Researcher: The target is the attachment protein from Sphingomonadales, or perhaps one domain of it, and the binder is a nanobody of 118 residues. Numbering runs sequentially along each chain.
Target sequence: MKISDNTHVAVIDGERFVWLRNSGTEADPQLEAVDTPEMDGTNRSQGGQRHSITSGEPAGNDLDEAAHVAAVAEWLNHQAKTNKIENLIVVADKRSLGELRRHYHVELEQRLVGEIGKEMTNQSLGDITAAIAAA
Starting nanobody: QVQLQESGGGLVQAGGSLRLSCAGSGRTSDIAIVAWFRQAPGKEREFVSSIILSTDYIVYRDSVKGRFTIARDNAANAVYLQMNSLKPEDTAVYYCAAFVPSRFPYYWGQGTQVTVSS

Folding the sequences together gives this model.
């Protein structure tokens, strides 16, 4: 699959979200991390809940993961509705991808150029680039 | 920019009921998802229930299905958690959390204690 210039890549699993953009070309893609004000710890710096509150017993992990994935989908929908995404590729494990699809807004669907059912949030940017190219 | 306050916690006997409320202030019109979590002493925080406000899509933890109900109260600008048939294992601090799509991750309330005596 080709990665055009200025394409965004969302790498998602049940616990993490990695937001990337191709700052290179289609012929020589260069994925780089894209930050948002919320991702740089703004909520933590306002005196909110910084305490070590951790999730419960593993038997409930899918429900916690569903809440995370729904939040990522709603964030992506917002980016699409505000014209901050030109083209989008989603890379997610198959469970997360199925959950994401439940929540896609039509504006996000119109910008979606590809989906890859692989868990890659722990992989290097180079490995993610290669996986997209091979798909 | 979003602040959440839980209320309605307290002490109740097993089999009893409580209704928790999560009231929002600030820019609450931007909230997309409201969720309830709980943390018992010495345990990890766990998901309880969530609602997507645009679609009313609801998820419950299996152990609370049929006993707990999440719902929104638009007139009060709040989300509540109705907890019925309470068990001692439901004893925890209950937190509400809100997701605003322009700001990631969730905003958290301060928590409200629920204690279920046998």
């Amino acid at each position: 699959m080709k990665i055009s210039d200025n394409t965004h890549v969302a790498v998602i699993d049940g616990e993490r979200f990695v937001w990337l953009r191709n700052s290179g070309t289609e012929a020589d893609p260069q994925l780089e991390a894209v930050d948002t004000p919320e991702m740089d710890g703004t909520n933590r710096s306002q005196g909110g809940q910084r305490h070590s509150i951790t999730s419960g017993e593993p038997a409930g992990n899918d429900l916690d993961e569903a809440a995370h994935v729904a939040a990522v989908a709603e964030w992506l929908n917002h980016q699409a509705k505000t014209n901050k995404i030109e083209n989008l590729i989603v890379v997610a494990d198959k469970r997360s991808l199925g959950e994401l699809r439940r929540h896609y807004h039509v504006e996000l669907e119109q910008r979606l150029v590809g989906e890859i059912g692989k868990e890659m949030t722990n992989q290097s940017l180079g490995d993610i680039t290669a996986a997209i190219a091979a798909a | 920019q979003v602040q959440l306050q839980e209320s309605g916690g307290g002490l109740v006997q097993a089999g009893g009921s409580l209704r928790l409320s999560c009231a929002g202030s600030g820019r609450t019109s931007d909230i997309a998802i409201v969720a309830w979590f709980r943390q018992a002493p010495g345990k990890e925080r766990e998901f309880v229930s969530s609602i997507i406000l645009s679609t009313d899509y609801i998820v419950y933890r299996d152990s609370v299905k049929g006993r707990f109900t999440i719902a929104r109260d638009n007139a009060a600008n709040a989300v509540y958690l109705q907890m019925n048939s309470l068990k001692p294992e439901d004893t925890a601090v209950y937190y509400c959390a809100a997701f605003v799509p322009s700001r990631f991750p969730y905003y958290w309330g301060q928590g409200t204690q629920v204690t279920v005596s046998s």
What does the site look like?

Modeller: It is mostly helical. One helix offers Leu63, Ala67, Ala70, Ala71, Glu74, Trp75 and His78, a mix of small apolar, acidic and aromatic groups. Glu99, Arg102 and His103 add a charged patch, and Phe17, Asp40, Gln49 and Ile53 lie around the edge. In the starting design, the nanobody's Ile33 (CDR1) sits against Ala70, Ala71 and Glu74, Phe99 (CDR3) against Ala71, and Phe104 (CDR3) against Phe17 and Trp75. All of this is computed, not measured: both the complexes and the verdicts on binding come from structure predictions.

Researcher: Start with CDR3. Tyr106 lightly touches the target's Asn43 and Ala71. What does Y106W do?

Modeller: The swap is predicted to improve binding, so it becomes the running best. Trp106 makes light contact with Leu63 and Ala71, and the pose shifts. Pro101 gains Trp75 of the target, while the binder's Arg103 loses Glu38. A likely reason is that tryptophan brings a larger apolar surface to this greasy patch.

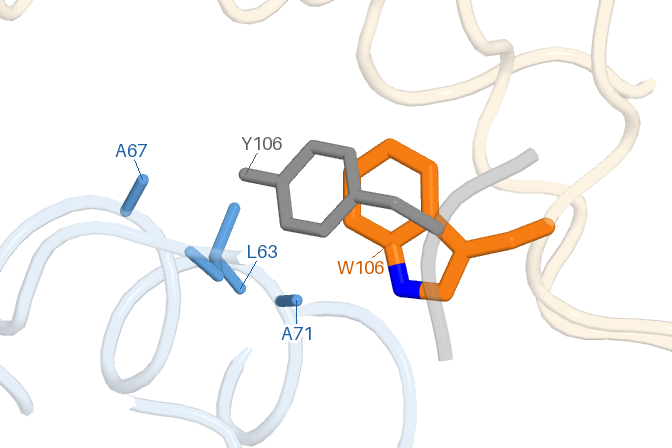
Close-up of Y106W, with the old side chain gray, the new one orange and the target's Leu63, Ala67 and Ala71 blue. Throughout, dashed lines are the polar contacts of just the one model drawn; the text counts only contacts that most of the models share.

Researcher: In CDR2, Tyr57 hydrogen-bonds to the target's Glu99 and rests on Arg102 and His103. What about Y57H?

Modeller: This mutant is predicted to impair binding, and the running best stays. His57 hydrogen-bonds to Arg102 but gives up Glu99 and His103. The pose moves, and Phe99 and Pro101 both lose Trp75. The smaller ring probably covers less of the patch.

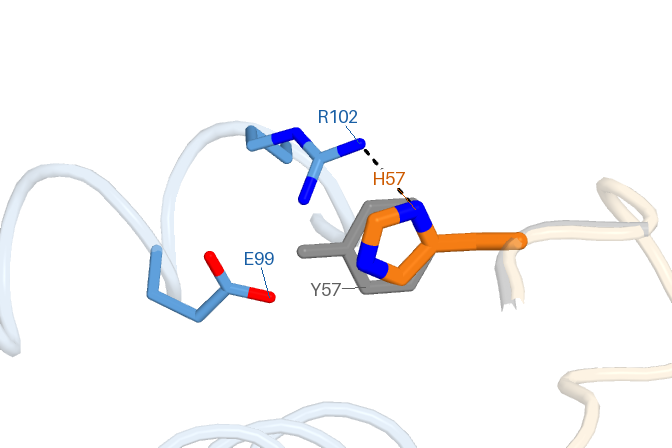
Close-up of Y57H, the old binder laid onto the new pose, with the target's Glu99 and Arg102.

Researcher: Ser50, also in CDR2, grazes the target's Ala67. What happens with S50K?

Modeller: The swap is predicted to destabilize the complex severely, and it is dropped. The model no longer settles on a trustworthy placement, so there are no new contacts to interpret. A long, charged side chain is presumably a poor fit beside the small, apolar alanines here.

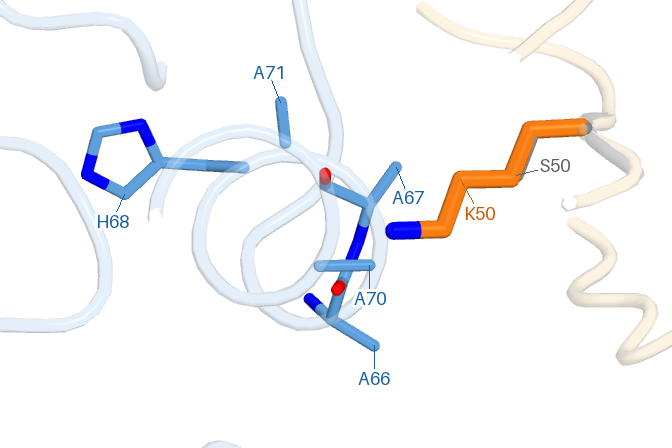
Close-up of S50K, the variant laid onto the earlier design's pose, with the target's Ala66, Ala67, His68, Ala70 and Ala71.

Researcher: Back to position 106, where Trp106 now lightly meets Leu63 and Ala71. How does W106V fare?

Modeller: It is predicted to impair binding by a wide margin, so Trp106 remains. Again the predicted placement is too uncertain to read contacts from. Valine is apolar too, so the likely shortfall is its size and missing aromatic ring.

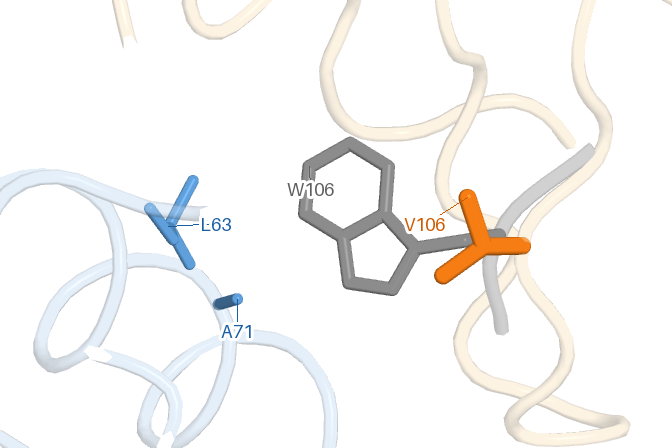
Close-up of W106V, the variant laid onto the earlier design's pose, with the target's Leu63 and Ala71.

Researcher: Ser102 in CDR3 lies against the target's His78. What does S102A change?

Modeller: Almost nothing: predicted binding is about level, and the running best keeps its serine. Ala102 still rests on His78, despite a shift in pose. The serine hydroxyl seems dispensable.

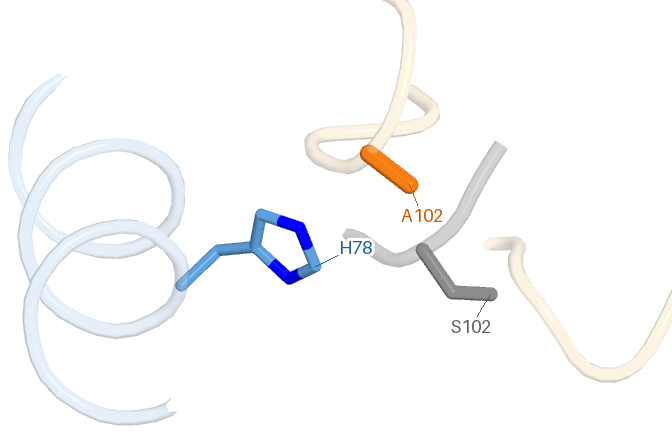
Close-up of S102A, with the target's His78.

Researcher: Now CDR1, where Ile33 touches Ala70, Ala71 and Glu74 on the target helix. What about I33Y?

Modeller: The mutant is predicted to destabilize the complex, and isoleucine stays. Tyr33 gains a hydrogen bond to the backbone of Ala67 and touches Ala67 and Ala71, but leaves Ala70 and Glu74. As the pose shifts, Ile52 picks up Ala70 and Trp106 picks up Gly41, while Phe99 loses Ala71. The bulkier, more polar side chain probably disturbs a fit that the new bond doesn't repay.

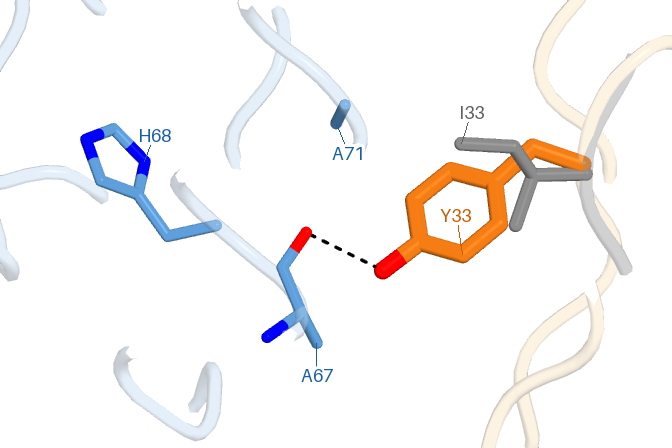
Close-up of I33Y, the old binder laid onto the new pose, with the target's Ala67, His68 and Ala71.

Researcher: And a smaller side chain at the same place, I33V?

Modeller: That too is predicted to impair binding, so Ile33 is kept. Val33 retains only a faint touch on Glu74, and with the pose altered Ser102 comes away from His78. Valine is probably too short to fill the space.

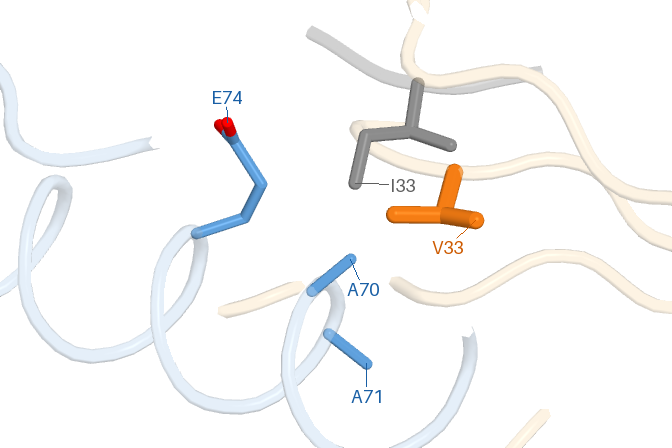
Close-up of I33V, with the target's Ala70, Ala71 and Glu74.

Researcher: Phe99 of CDR3 currently meets the target's Ala71 and Trp75. What does F99L do?

Modeller: It is predicted to weaken binding, and the running best is unchanged. Leu99 holds on to Ala71 but loses Trp75 in a shifted pose. Leucine is apolar but has no ring, which may be what costs it the tryptophan.

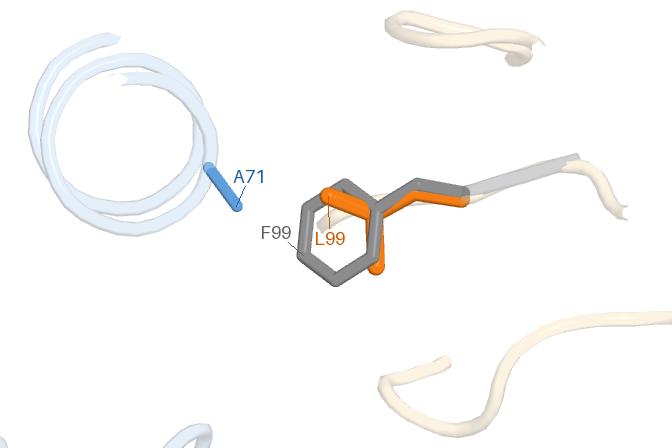
Close-up of F99L, the old binder laid onto the new pose, with the target's Ala71.

Researcher: Ile52 in CDR2 sits on the target's Glu74 and His103. What follows from I52V?

Modeller: A large gain: the swap is predicted to stabilize the complex strongly, and it joins Y106W in the running best. Yet Val52 keeps Glu74 and loses His103, so the contacts don't explain the result. Perhaps the smaller side chain lets the shifted pose settle better, but that is only a guess.

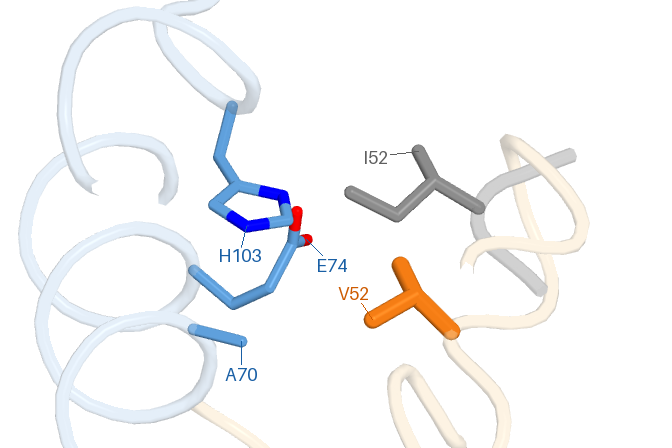
Close-up of I52V, with the target's Ala70, Glu74 and His103.

Researcher: Return to Tyr57, with its hydrogen bond to Glu99 and its contacts with Arg102 and His103. What about Y57K?

Modeller: Binding is predicted to be far worse, so the tyrosine stays. Lys57 still touches Arg102 and His103 and hydrogen-bonds to the backbone of Arg102, but the bond to Glu99 is gone and the pose shifts. Placing a positive charge beside Arg102 is probably unfavorable.

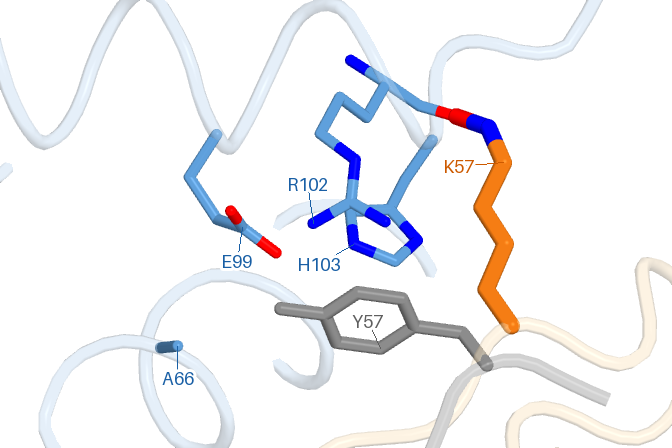
Close-up of Y57K, with the target's Ala66, Glu99, Arg102 and His103.

Researcher: Asp30 in CDR1 has no lasting contact with the target. Does D30E matter?

Modeller: Hardly: the complex is predicted to be about as stable as before, and Asp30 is retained. Glu30 finds no lasting contact either, though the pose moves somewhat. The charge is the same and the site is out of reach, so a neutral result is unsurprising.

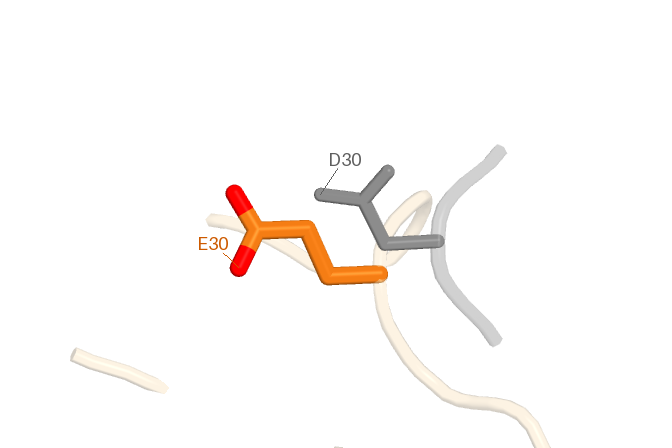
Close-up of D30E, with no target residue near enough to be drawn.

Researcher: At Ile33 again, still on Ala70, Ala71 and Glu74: what about I33L?

Modeller: This swap is predicted to impair binding, and it isn't carried forward. Leu33 reaches only Ala70. The shifted pose does bring gains: a backbone hydrogen bond from Phe47 to Asp64, Arg61 against Leu63, and Phe99 against Glu74. In exchange, Val52 loses Glu74 and Val59 loses Ala66. Leucine is as greasy and as large as isoleucine, so its different shape is the likely problem.

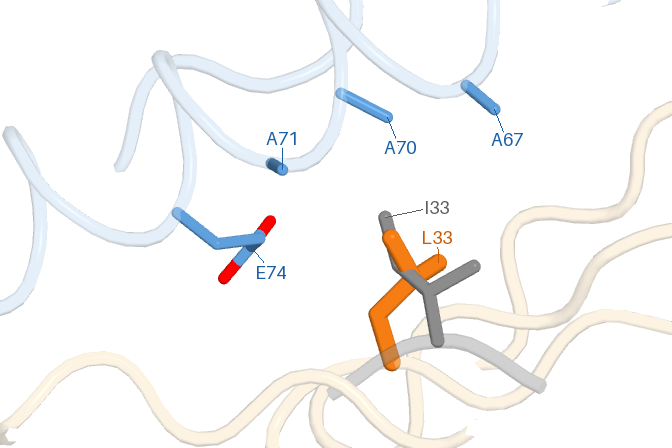
Close-up of I33L, with the target's Ala67, Ala70, Ala71 and Glu74.

Researcher: Pro105, late in CDR3, leans on the target's Asp40. What does P105R do?

Modeller: It is predicted to improve binding and enters the running best. Arg105 itself only skims Asp40 and Gln49. Around it the pose shifts: Phe99 gains Glu74, Phe104 gains Phe17 and Trp106 gains Ala67, while Ile33 loses Ala71, Val52 loses Glu74 and Val59 loses Ala66. A positive charge near Asp40 may help, though the rearrangement could matter as much.

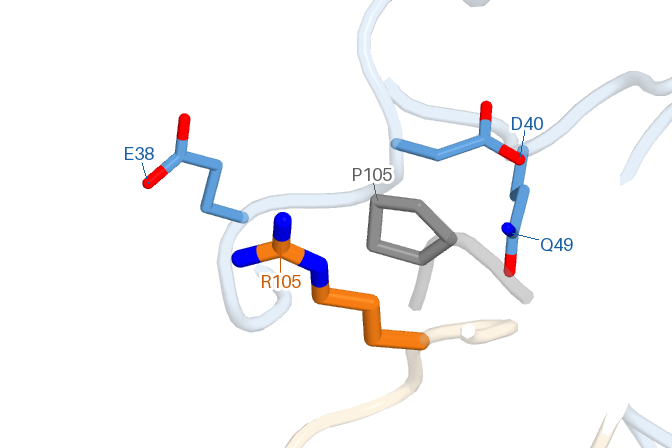
Close-up of P105R, the old binder laid onto the new pose, with the target's Glu38, Asp40 and Gln49.

Researcher: Trp106 now rests on Ala67 and Ala71. How does W106F compare?

Modeller: It is predicted to bind about equally well, and Trp106 stays. Phe106 trades Ala67 for Leu63 and keeps Ala71 as the pose adjusts. An apolar aromatic ring seems to be enough here.

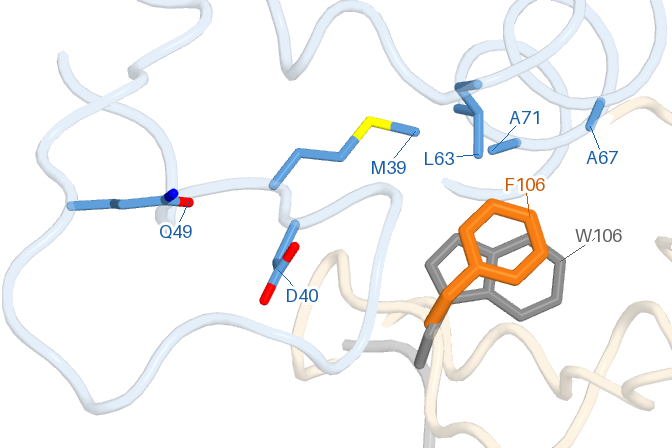
Close-up of W106F, with the target's Met39, Asp40, Gln49, Leu63, Ala67 and Ala71.

Researcher: And R105K, given that Arg105 only skims Asp40 and Gln49?

Modeller: No real change in predicted binding, so the arginine stands. Lys105 sits more firmly on Asp40 and lets go of Gln49. Both side chains are positive, which may be the feature that counts.

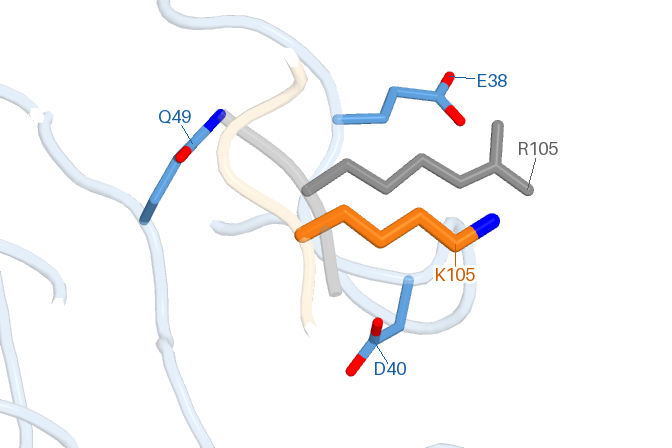
Close-up of R105K, with the target's Glu38, Asp40 and Gln49.

Researcher: Val52 is now only lightly in touch with Glu74 and His103. What about V52T?

Modeller: The complex is predicted to be roughly as stable as before, and valine is kept. Thr52 makes a fuller contact with His103 but leaves Glu74, in a shifted pose. The two side chains are similar in size, so the added polarity appears to be tolerated.

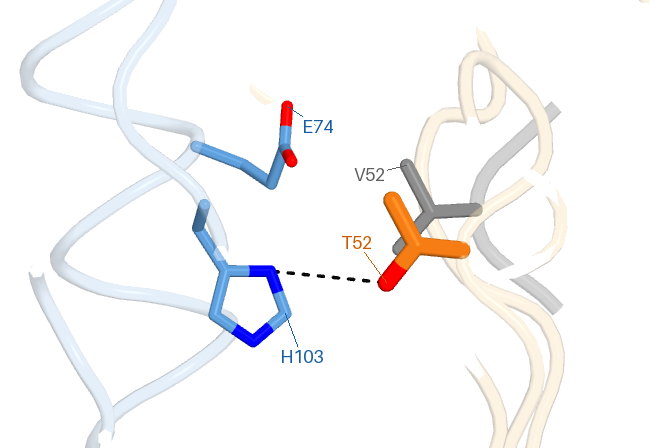
Close-up of V52T, with the target's Glu74 and His103.

Researcher: Phe99 now touches Ala71 and Glu74. What does F99N do?

Modeller: The mutant is predicted to impair binding, so Phe99 remains. Asn99 keeps Ala71 but not Glu74, and in the new pose Pro101 loses His78. A small polar group probably can't replace the ring's apolar surface.

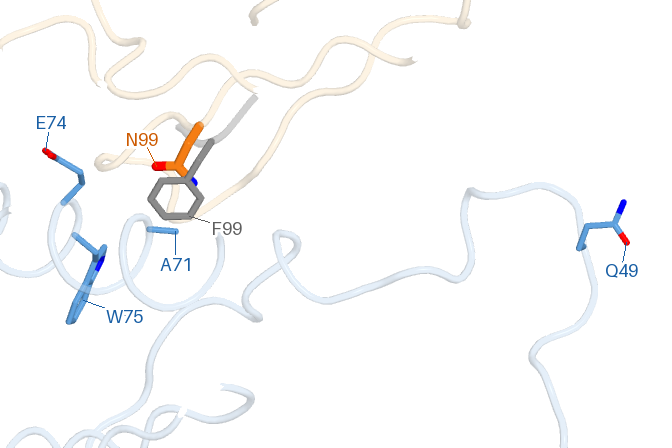
Close-up of F99N, with the target's Gln49, Ala71, Glu74 and Trp75.

Researcher: And F99Y, which keeps the ring?

Modeller: It is also predicted to destabilize the complex, and the running best holds. Tyr99 stays on Ala71 and adds a hydrogen bond to that residue's backbone, but the pose shifts and Glu74 is lost. The extra hydroxyl probably upsets a snug apolar fit.

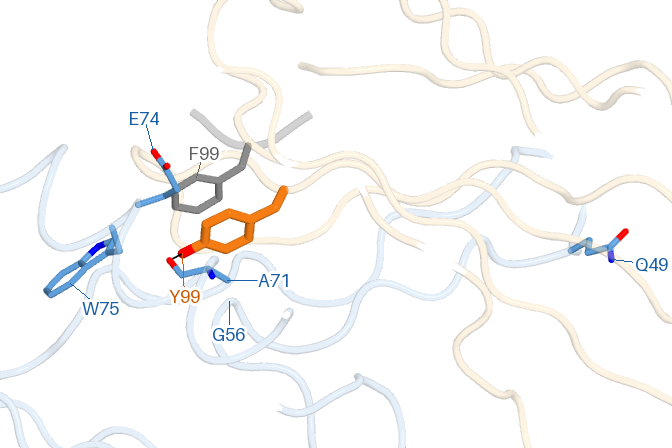
Close-up of F99Y, with the target's Gln49, Gly56, Ala71, Glu74 and Trp75.

Researcher: Which design comes out on top?

Modeller: The one carrying Y106W, I52V and P105R, which is predicted to bind far better than the start. Whether it binds in reality is unknown.
Final nanobody: QVQLQESGGGLVQAGGSLRLSCAGSGRTSDIAIVAWFRQAPGKEREFVSSIVLSTDYIVYRDSVKGRFTIARDNAANAVYLQMNSLKPEDTAVYYCAAFVPSRFRWYWGQGTQVTVSS

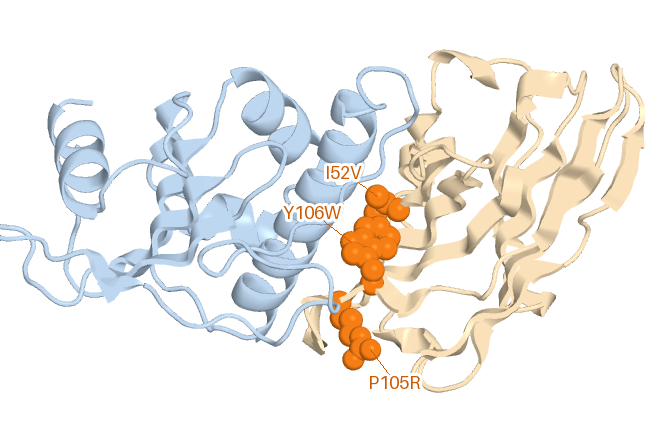
The whole final complex, with the target pale blue, the binder pale orange and the side chains that differ from the start shown as orange spheres.

Researcher: So what does this target want from a binder?

Modeller: The predictions favor an apolar core against the Ala67 to Glu74 stretch of the helix. Position 33 wants isoleucine: valine, leucine and tyrosine all do worse. Position 99 wants phenylalanine, since leucine, asparagine and tyrosine each cost predicted binding. Position 106 wants a large apolar ring, with tryptophan and phenylalanine about equal and valine far behind.

At the charged patch, position 57 favors tyrosine, which in the final model hydrogen-bonds to both Glu99 and Arg102; histidine is worse and lysine much worse. Position 52 prefers valine or threonine to isoleucine, for reasons the contacts leave open. Near Asp40, position 105 favors arginine or lysine over proline, perhaps for their charge.

Positions 30 and 102 tolerate the one conservative swap tried at each. What to avoid is a lysine at position 50 or 57, and trading a well-fitted apolar side chain for one extra hydrogen bond, which doesn't pay at 33 or 99.